Q: The target is an HTH cro/C1-type domain-containing protein from Bacteroidota: MNWKVLKTEEDYNSASIRMMEIFHAEPNTPEGDELDLLIVLVKDYDEKHYHLPELDALDVIKYKMKERGMKAKDLEPIIGSKGHVSAILSGKREITLKMAQKLKDYFSIPAEVFLHSA

The starting design is a 67-residue minibinder: PSSLDQVAEIVEVAREAQRELVELLEESGRASPEEIERLRNQDPLEFISQRPGWYQVGRERRARRRR

Predicted complex (target, then binder):
């Protein structure tokens, strides 16, 4: 296969599918070289054509809690006292870096969500 | 700014994109079962953050279902 700069959504989808099919390829093999190229091409297309909507970390945490049927009390073992949890969920206190790491790991939240939080 | 409903919308779009990619890989017959199962079980936000171009695929599939 001779890959070139991706120009259409169909090209992008095809490249993405192939990349996933060979994602296990070892470096310095023909498939590994193809994978390295596909990663570059897919990333180039993404940077030119897509930006995910910005997500607020607090909103993502609240969504994850609702999804799991969790209540504010269930966050106490993760981030601290009842007062801290209440203040964070109400927006009266910002999530600290330490709290963000614990919550990211617990909920499997993409790191990018926390990089945009002030 | 973001709202809980906005997050839910993005998650649903990501799930539709996830289903589409899994279906395409299954139809190809070349992806390993382990890779397919990993993708099927991946958290939707993790899935789409790694594959932002697939967000549009999810939007189109979801819009088709709503009609």
């Amino acid at each position: 296969m001779n890959w070139k700069v991706l120009k259409t959504e169909e090209d992008y989808n095809s490249a993405s599918i192939r990349m996933m099919e060979i994602f296990h390829a070892e470096p310095n093999t023909p498939e590994g070289d193809e994978l390295d190229l596909l990663i570059v091409l897919v990333k180039d297309y993404d940077e030119k054509h897509y930006h995910l909507p910005e997500l607020d970390a607090l909103d993502v945490i609240k969504y994850k809690m609702k999804e799991r049927g969790m209540k504010a009390k269930d966050l106490e073992p993760i981030i601290g006292s009842k007062g801290h949890v209440s203040a964070i969920l109400s927006g009266k206190r910002e999530i600290t870096l330490k709290m963000a790491q614990k919550l990211k790991d617990y909920f499997s939240i993409p790191a990018e969500v926390f990089l945009h939080s002030a | 700014p973001s709202s809980l409903d906005q997050v839910a919308e993005i998650v649903e779009v990501a799930r539709e994109a996830q289903r589409e990619l899994v279906e395409l890989l299954e139809e190809s017959g070349r992806a390993s079962p382990e890779e397919i199962e990993r993708l099927r079980n991946q958290d939707p936000l993790e899935f789409i953050s790694q594959r932002p171009g697939w967000y549009q695929v999810g939007r189109e599939r979801r819009a088709r279902r709503r009609r």

Where do they meet?

A: The binder's first helix lies against target D59, V60 and Y63. Its third and fourth helices reach target L52, P53, P110 and Y12, while binder L24 and L25 cover target I17 and M20. All structures and binding effects here are computed predictions, not measurements. Each variant changes the baseline, the best binder so far.

Q: Do V to K at position 7, R to I at 30 and Q to L at 56 strengthen binding?

A: No, predicted binding weakens sharply, and no reliable pose emerges. In the baseline, V7 nestles against target D59, V60 and Y63, R30 forms a salt bridge with target E21, and Q56 touches target Y50. Lysine may suit that largely nonpolar first site poorly.

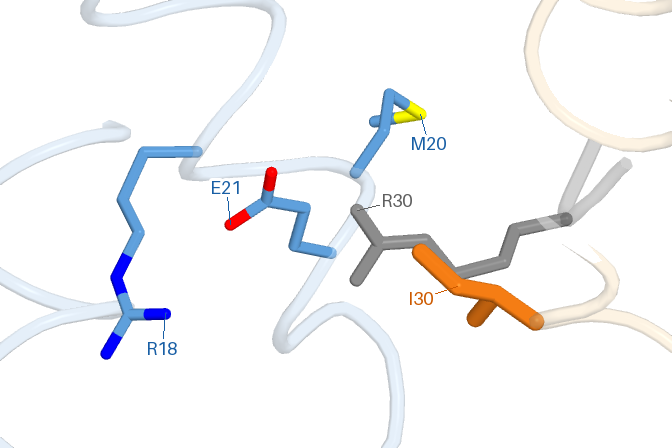
R to I at 30 near target R18, M20 and E21, with the old side chain gray, the new orange and target residues blue. Throughout, dashed lines are the polar contacts of just the one model drawn; some don't hold up in repeat predictions, and the text doesn't count them.

Q: Is R to E at 15, L to R at 39, L to M at 45 and E to R at 46 a downgrade?

A: Yes, a predicted downgrade, with the placement uncertain. Baseline L45 and E46 touch target P110 and S108. R15 pairs with target E67, which a glutamate would probably repel.

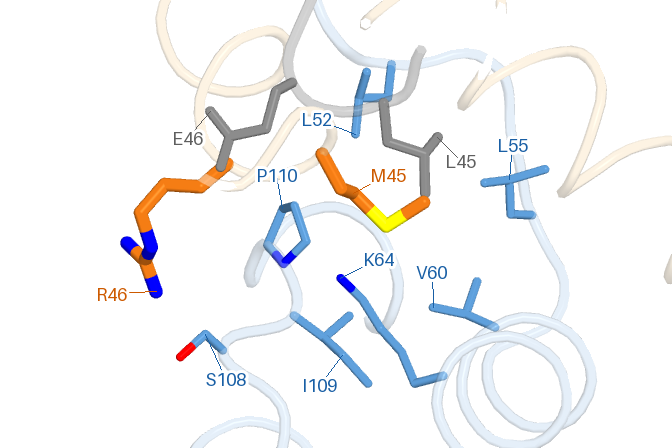
L to M at 45 and E to R at 46 near target S108 and P110.

Q: What are L to F at 4 and 24, R to M at 30 and E to I at 60 likely to do?

A: Likely diminish binding. L4 originally meets target K62 and Y63, and L24 target I17. The variant removes R30's charge along with a possible repulsion between E60 and target E9, but has no dependable pose to explain the result.

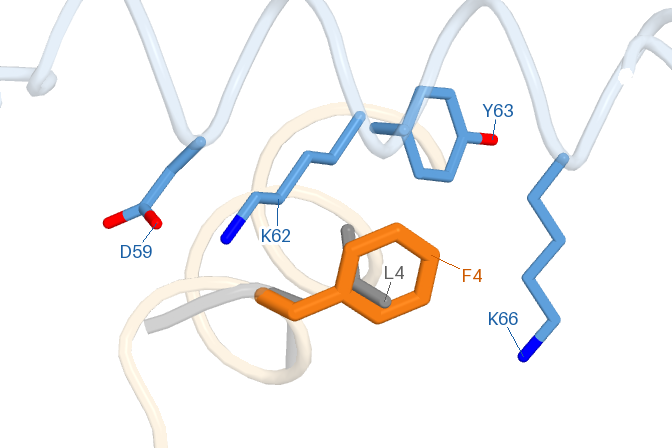
L to F at 4, overlaid near target K62 and Y63.

Q: Which way do S to Y at 2, V to N at 7, S to Y at 28 and E to T at 35 shift affinity?

A: Steeply downward, the prediction says, with no trustworthy pose. Baseline S2 hydrogen-bonds to the backbone of target E54 and D56, while S28 and E35 contribute little contact. Again, a polar replacement for V7 is a suspect.

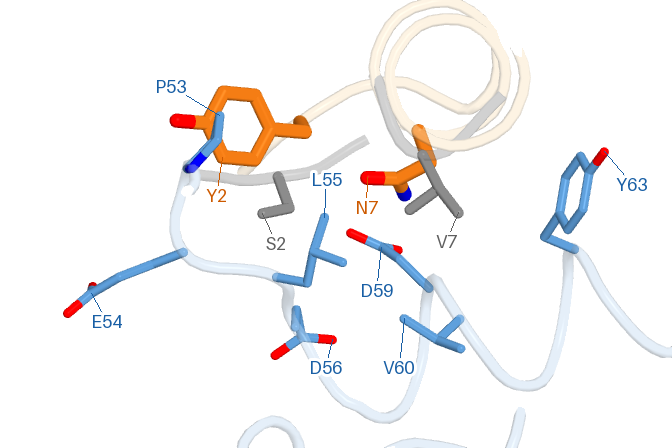
S to Y at 2 and V to N at 7, overlaid near target D56, V60 and Y63.

Q: Where does a variant with E to M at 35, L to V at 39 and V to R at 57 stand?

A: Ahead in predicted binding, so it becomes the baseline. Position 35, formerly without steady contact, now rests on target M20 and F23, a natural surface for methionine. V39 and R57 only graze the target, and S2 loses its hydrogen bonds.

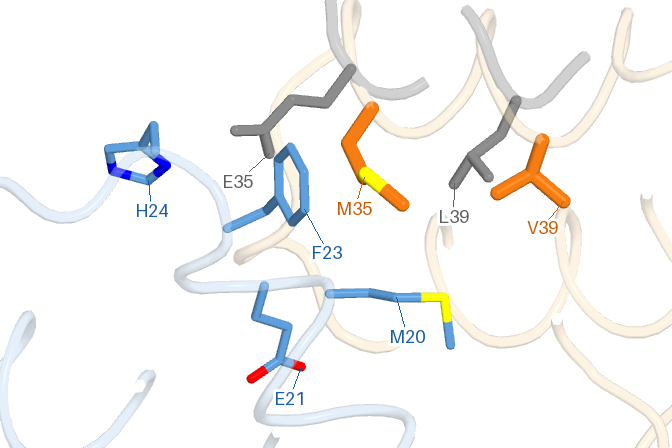
E to M at 35 and L to V at 39 near target M20 and F23.

Q: What happens with L to R at 24, M to E at 35 and R to V at 57?

A: Predicted binding is roughly unchanged, and the baseline stays. R24 touches target I17 as leucine does, while E35 gives up most of methionine's packing. With two recent changes undone at little apparent cost, M35 alone cannot be credited for the earlier gain.

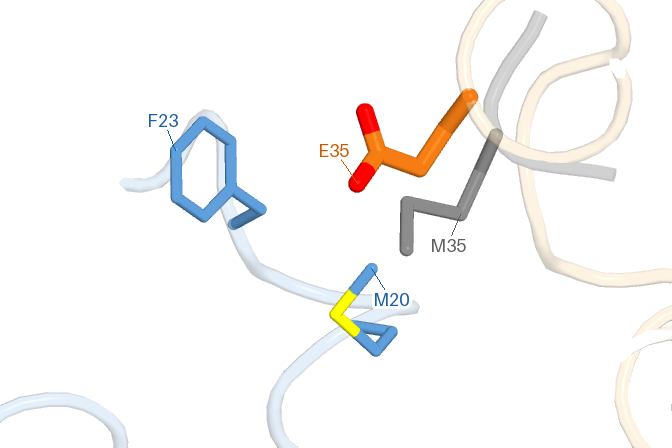
M to E at 35 near target M20 and F23.

Q: Do A to R at 8, R to P at 30 and G to A at 53 bring stronger binding?

A: No, modelled binding is far weaker. R8 keeps target Y63 but approaches the similarly charged target K66, and P30 loses target E21. A53 touches target Y12 and Y45 without glycine's backbone hydrogen bond to Y12. Its methyl group may crowd the spot, since neighboring W54 loses target S16 and I17.

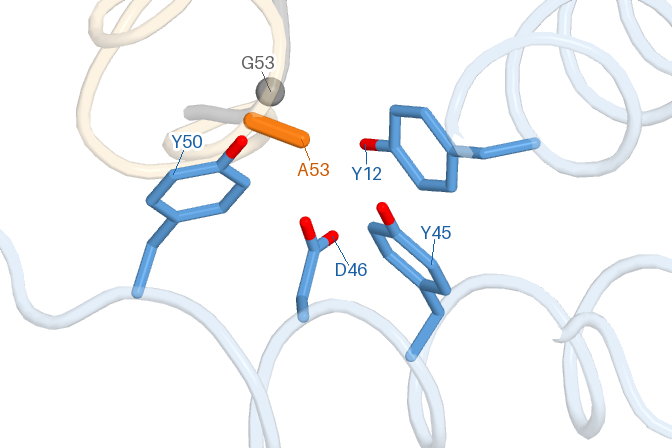
G to A at 53 near target Y12, Y45 and D46.

Q: Should L to Q at 25, Q to A at 50 and Y to H at 55 count as a downgrade?

A: Yes, by prediction. Q25 abandons leucine's contacts with target I17 and M20, plausibly because an amide suits that greasy patch poorly. A50 loses only a glancing contact, and H55 still meets target P53.

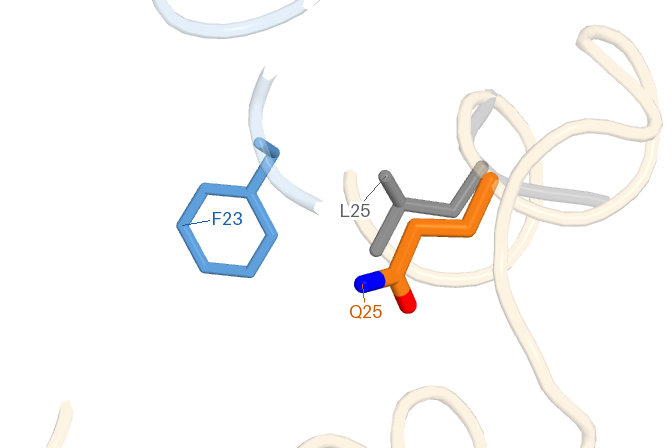
L to Q at 25, overlaid near target F23.

Q: What might L to E at 4, L to M at 25, M to D at 35 and D to W at 43 do?

A: Likely diminish binding greatly. E4 loses target Y63, M25 loses target I17, and D35 loses target F23. W43 trades a salt bridge with target K64 for packing that includes target P110 and V113. It may displace binder L45 and S49, which both leave P110.

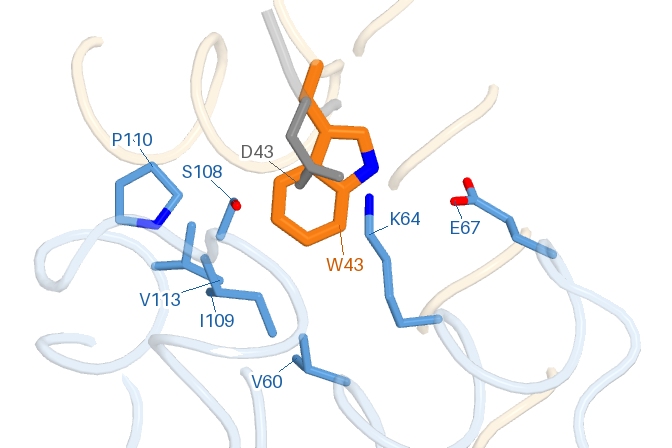
D to W at 43 near target K64, P110 and V113.

Q: Which direction for L to T at 45, E to D at 46, R to W at 57 and E to W at 60?

A: Downward; affinity likely drops. The binder shifts, T45 swaps nonpolar contact with target P110 for a hydrogen bond to target K64, and D46 loses target S108. Neither tryptophan finds much to lie against.

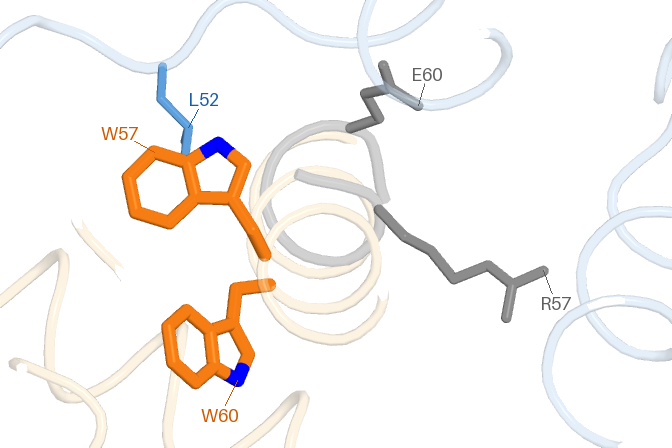
R to W at 57 and E to W at 60, overlaid, with target L52.

Q: Where do R to L at 30, I to K at 48 and Q to H at 50 leave the design?

A: Behind the baseline in predicted binding. L30 still touches target E21 and H50 gains target D46 and E47, but the pose moves. K48 keeps target L52 and loses P53, perhaps because a charge fits that nonpolar pair badly.

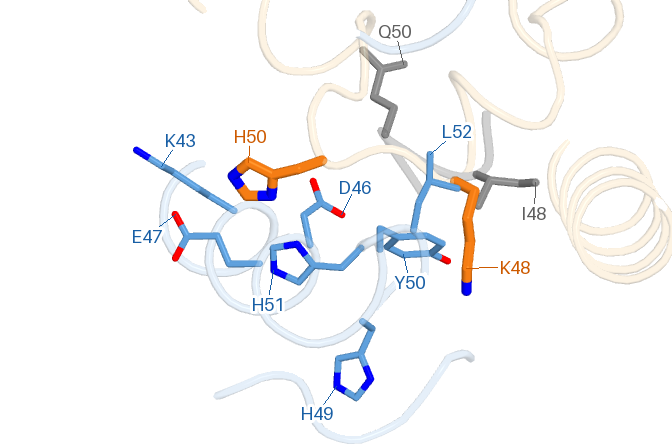
I to K at 48 and Q to H at 50 near target D46, E47 and L52.

Q: What if we go with L to E at 4, L to Q at 24, S to Y at 49 and Q to N at 56?

A: Predicted binding improves, and all four carry forward. Where S49 touches only target P110, Y49 also spans target L52, E112 and V113. That broad ring contact may outweigh E4 losing target Y63 and N56 losing target Y50. Q24 stays on target I17.

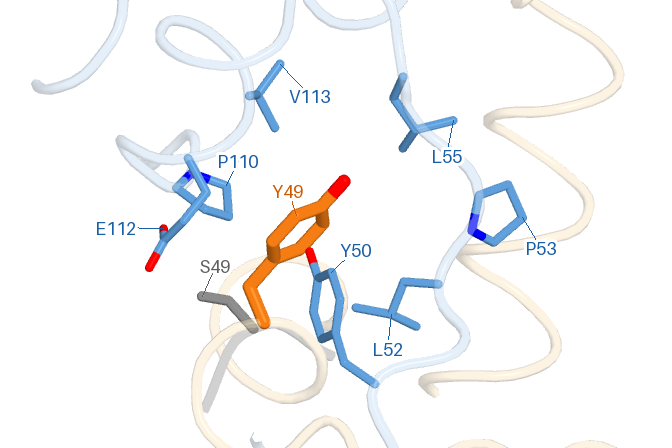
S to Y at 49 near target L52, P110, E112 and V113.

Q: Do S to G at 3, E to R at 23 and I to M at 48 strengthen binding?

A: Yes, stronger binding is predicted, making this the baseline. Flexible M48 reaches target P53 as well as L52, while binder L45 gains target L55 and V60, and Q24 hydrogen-bonds to target N13. Fuller nonpolar packing may be the reason. G3 loses a backbone hydrogen bond to target D59, and position 23 remains clear of the target.

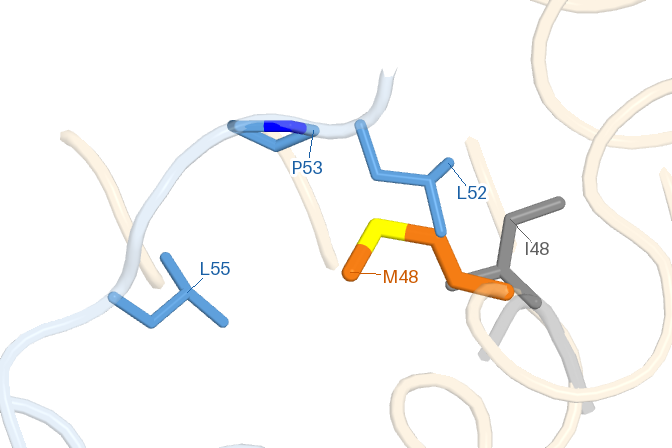
I to M at 48 near target L52, P53 and L55.

Q: Is V to G at 7, R to Y at 30 and D to F at 43 a downgrade?

A: Yes, a large predicted one, with no convincing pose. It strips away valine's packing side chain and the charges that pair with target E21 and K64, so the blame cannot be divided.

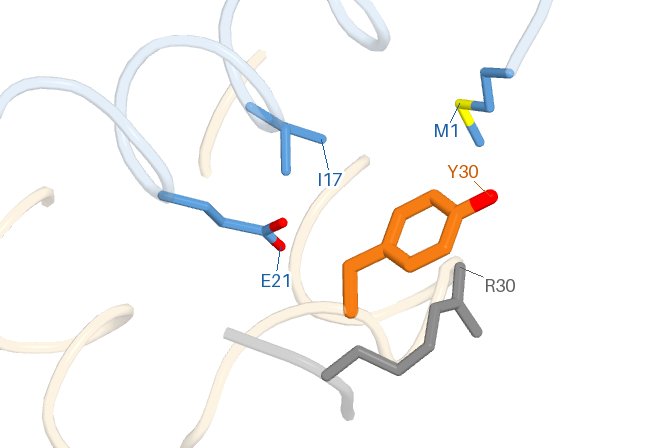
R to Y at 30 near target I17 and E21.

Q: What are A to S at 8, L to V at 25 and Y to H at 49 likely to do?

A: Likely reduce binding. S8 and V25 keep their predecessors' partners, but H49 no longer reaches target V113. A smaller, more polar ring may cover that patch less well.

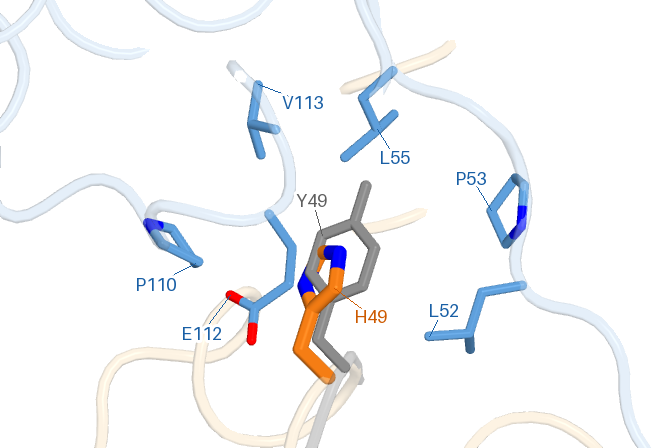
Y to H at 49 near target P110, E112 and V113.

Q: Which way does affinity move with Q to H at 24, L to A at 25 and M to S at 48?

A: Likely far downward. H24 touches target N13 without the hydrogen bond, A25 loses target I17, and S48 loses target P53. The pose shifts and L45 leaves target L55 and V60, suggesting that the shortened side chains underfill the interface.

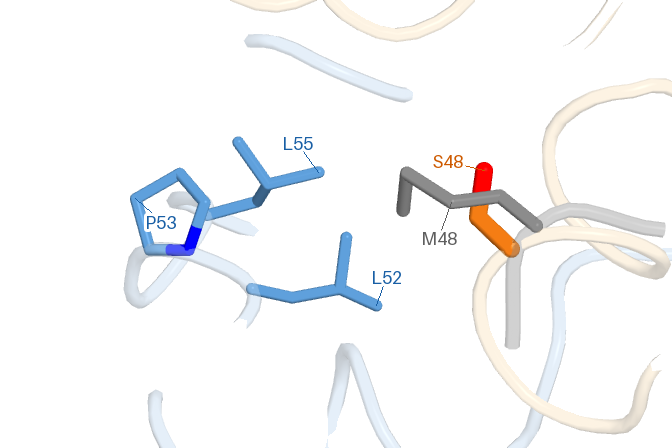
M to S at 48 near target L52, P53 and L55.

Q: Where does L to W at 21, S to R at 28, A to H at 31 and W to M at 54 stand?

A: Level in predicted binding, so the baseline stays. M54 keeps only target Y12, whereas W54 also covers target N13, S16 and I17. W21 extends from target M20 onto S16 and I17, possibly compensating. R28 loses serine's hydrogen bond to target E21, while H31 gains one to target I17's backbone.

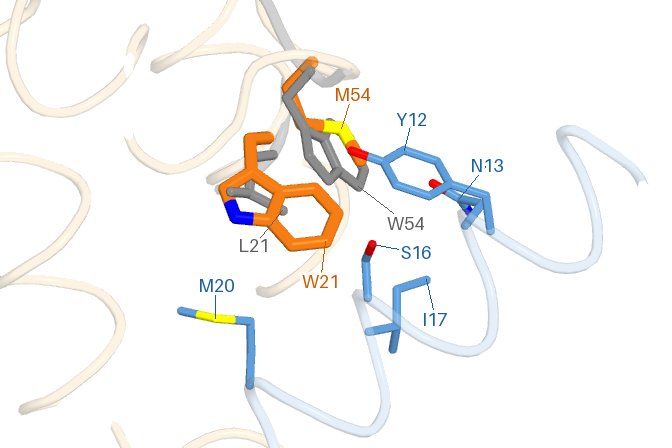
W to M at 54 and L to W at 21 near target Y12, S16, I17 and M20.

Q: Which design is best overall?

A: The baseline established with G3, R23 and M48, predicted to bind far better than the start: PSGEDQVAEIVEVAREAQRELVRQLEESGRASPEMIERVRNQDPLEFMYQRPGWYNRGRERRARRRR

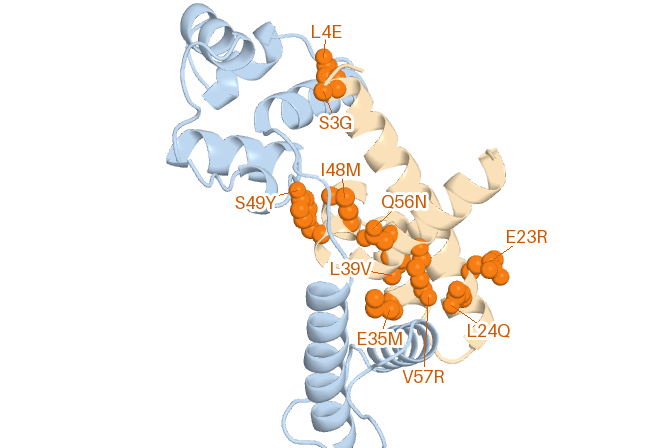
The final complex, target pale blue and binder pale orange, with side chains differing from the start as orange spheres.

Q: What does this target want from a binder?

A: Since changes come in groups, individual preferences are inferences. The predictions favor nonpolar coverage: valine at 7 against target V60 and Y63, leucine at 25 on target I17 and M20, and L45, M48 and Y49 across target L52, P53, L55, P110 and V113. They also favor glycine at 53 beside target Y12, and a large ring near target S16 and I17, supplied by W54 or perhaps from position 21.

Around these, binder R15, R30 and D43 complement target E67, E21 and K64. Positions 4, 24 and 35 appear more tolerant. The predictions argue against shrinking the nonpolar anchors or making them polar, and against trading salt bridges for bulk.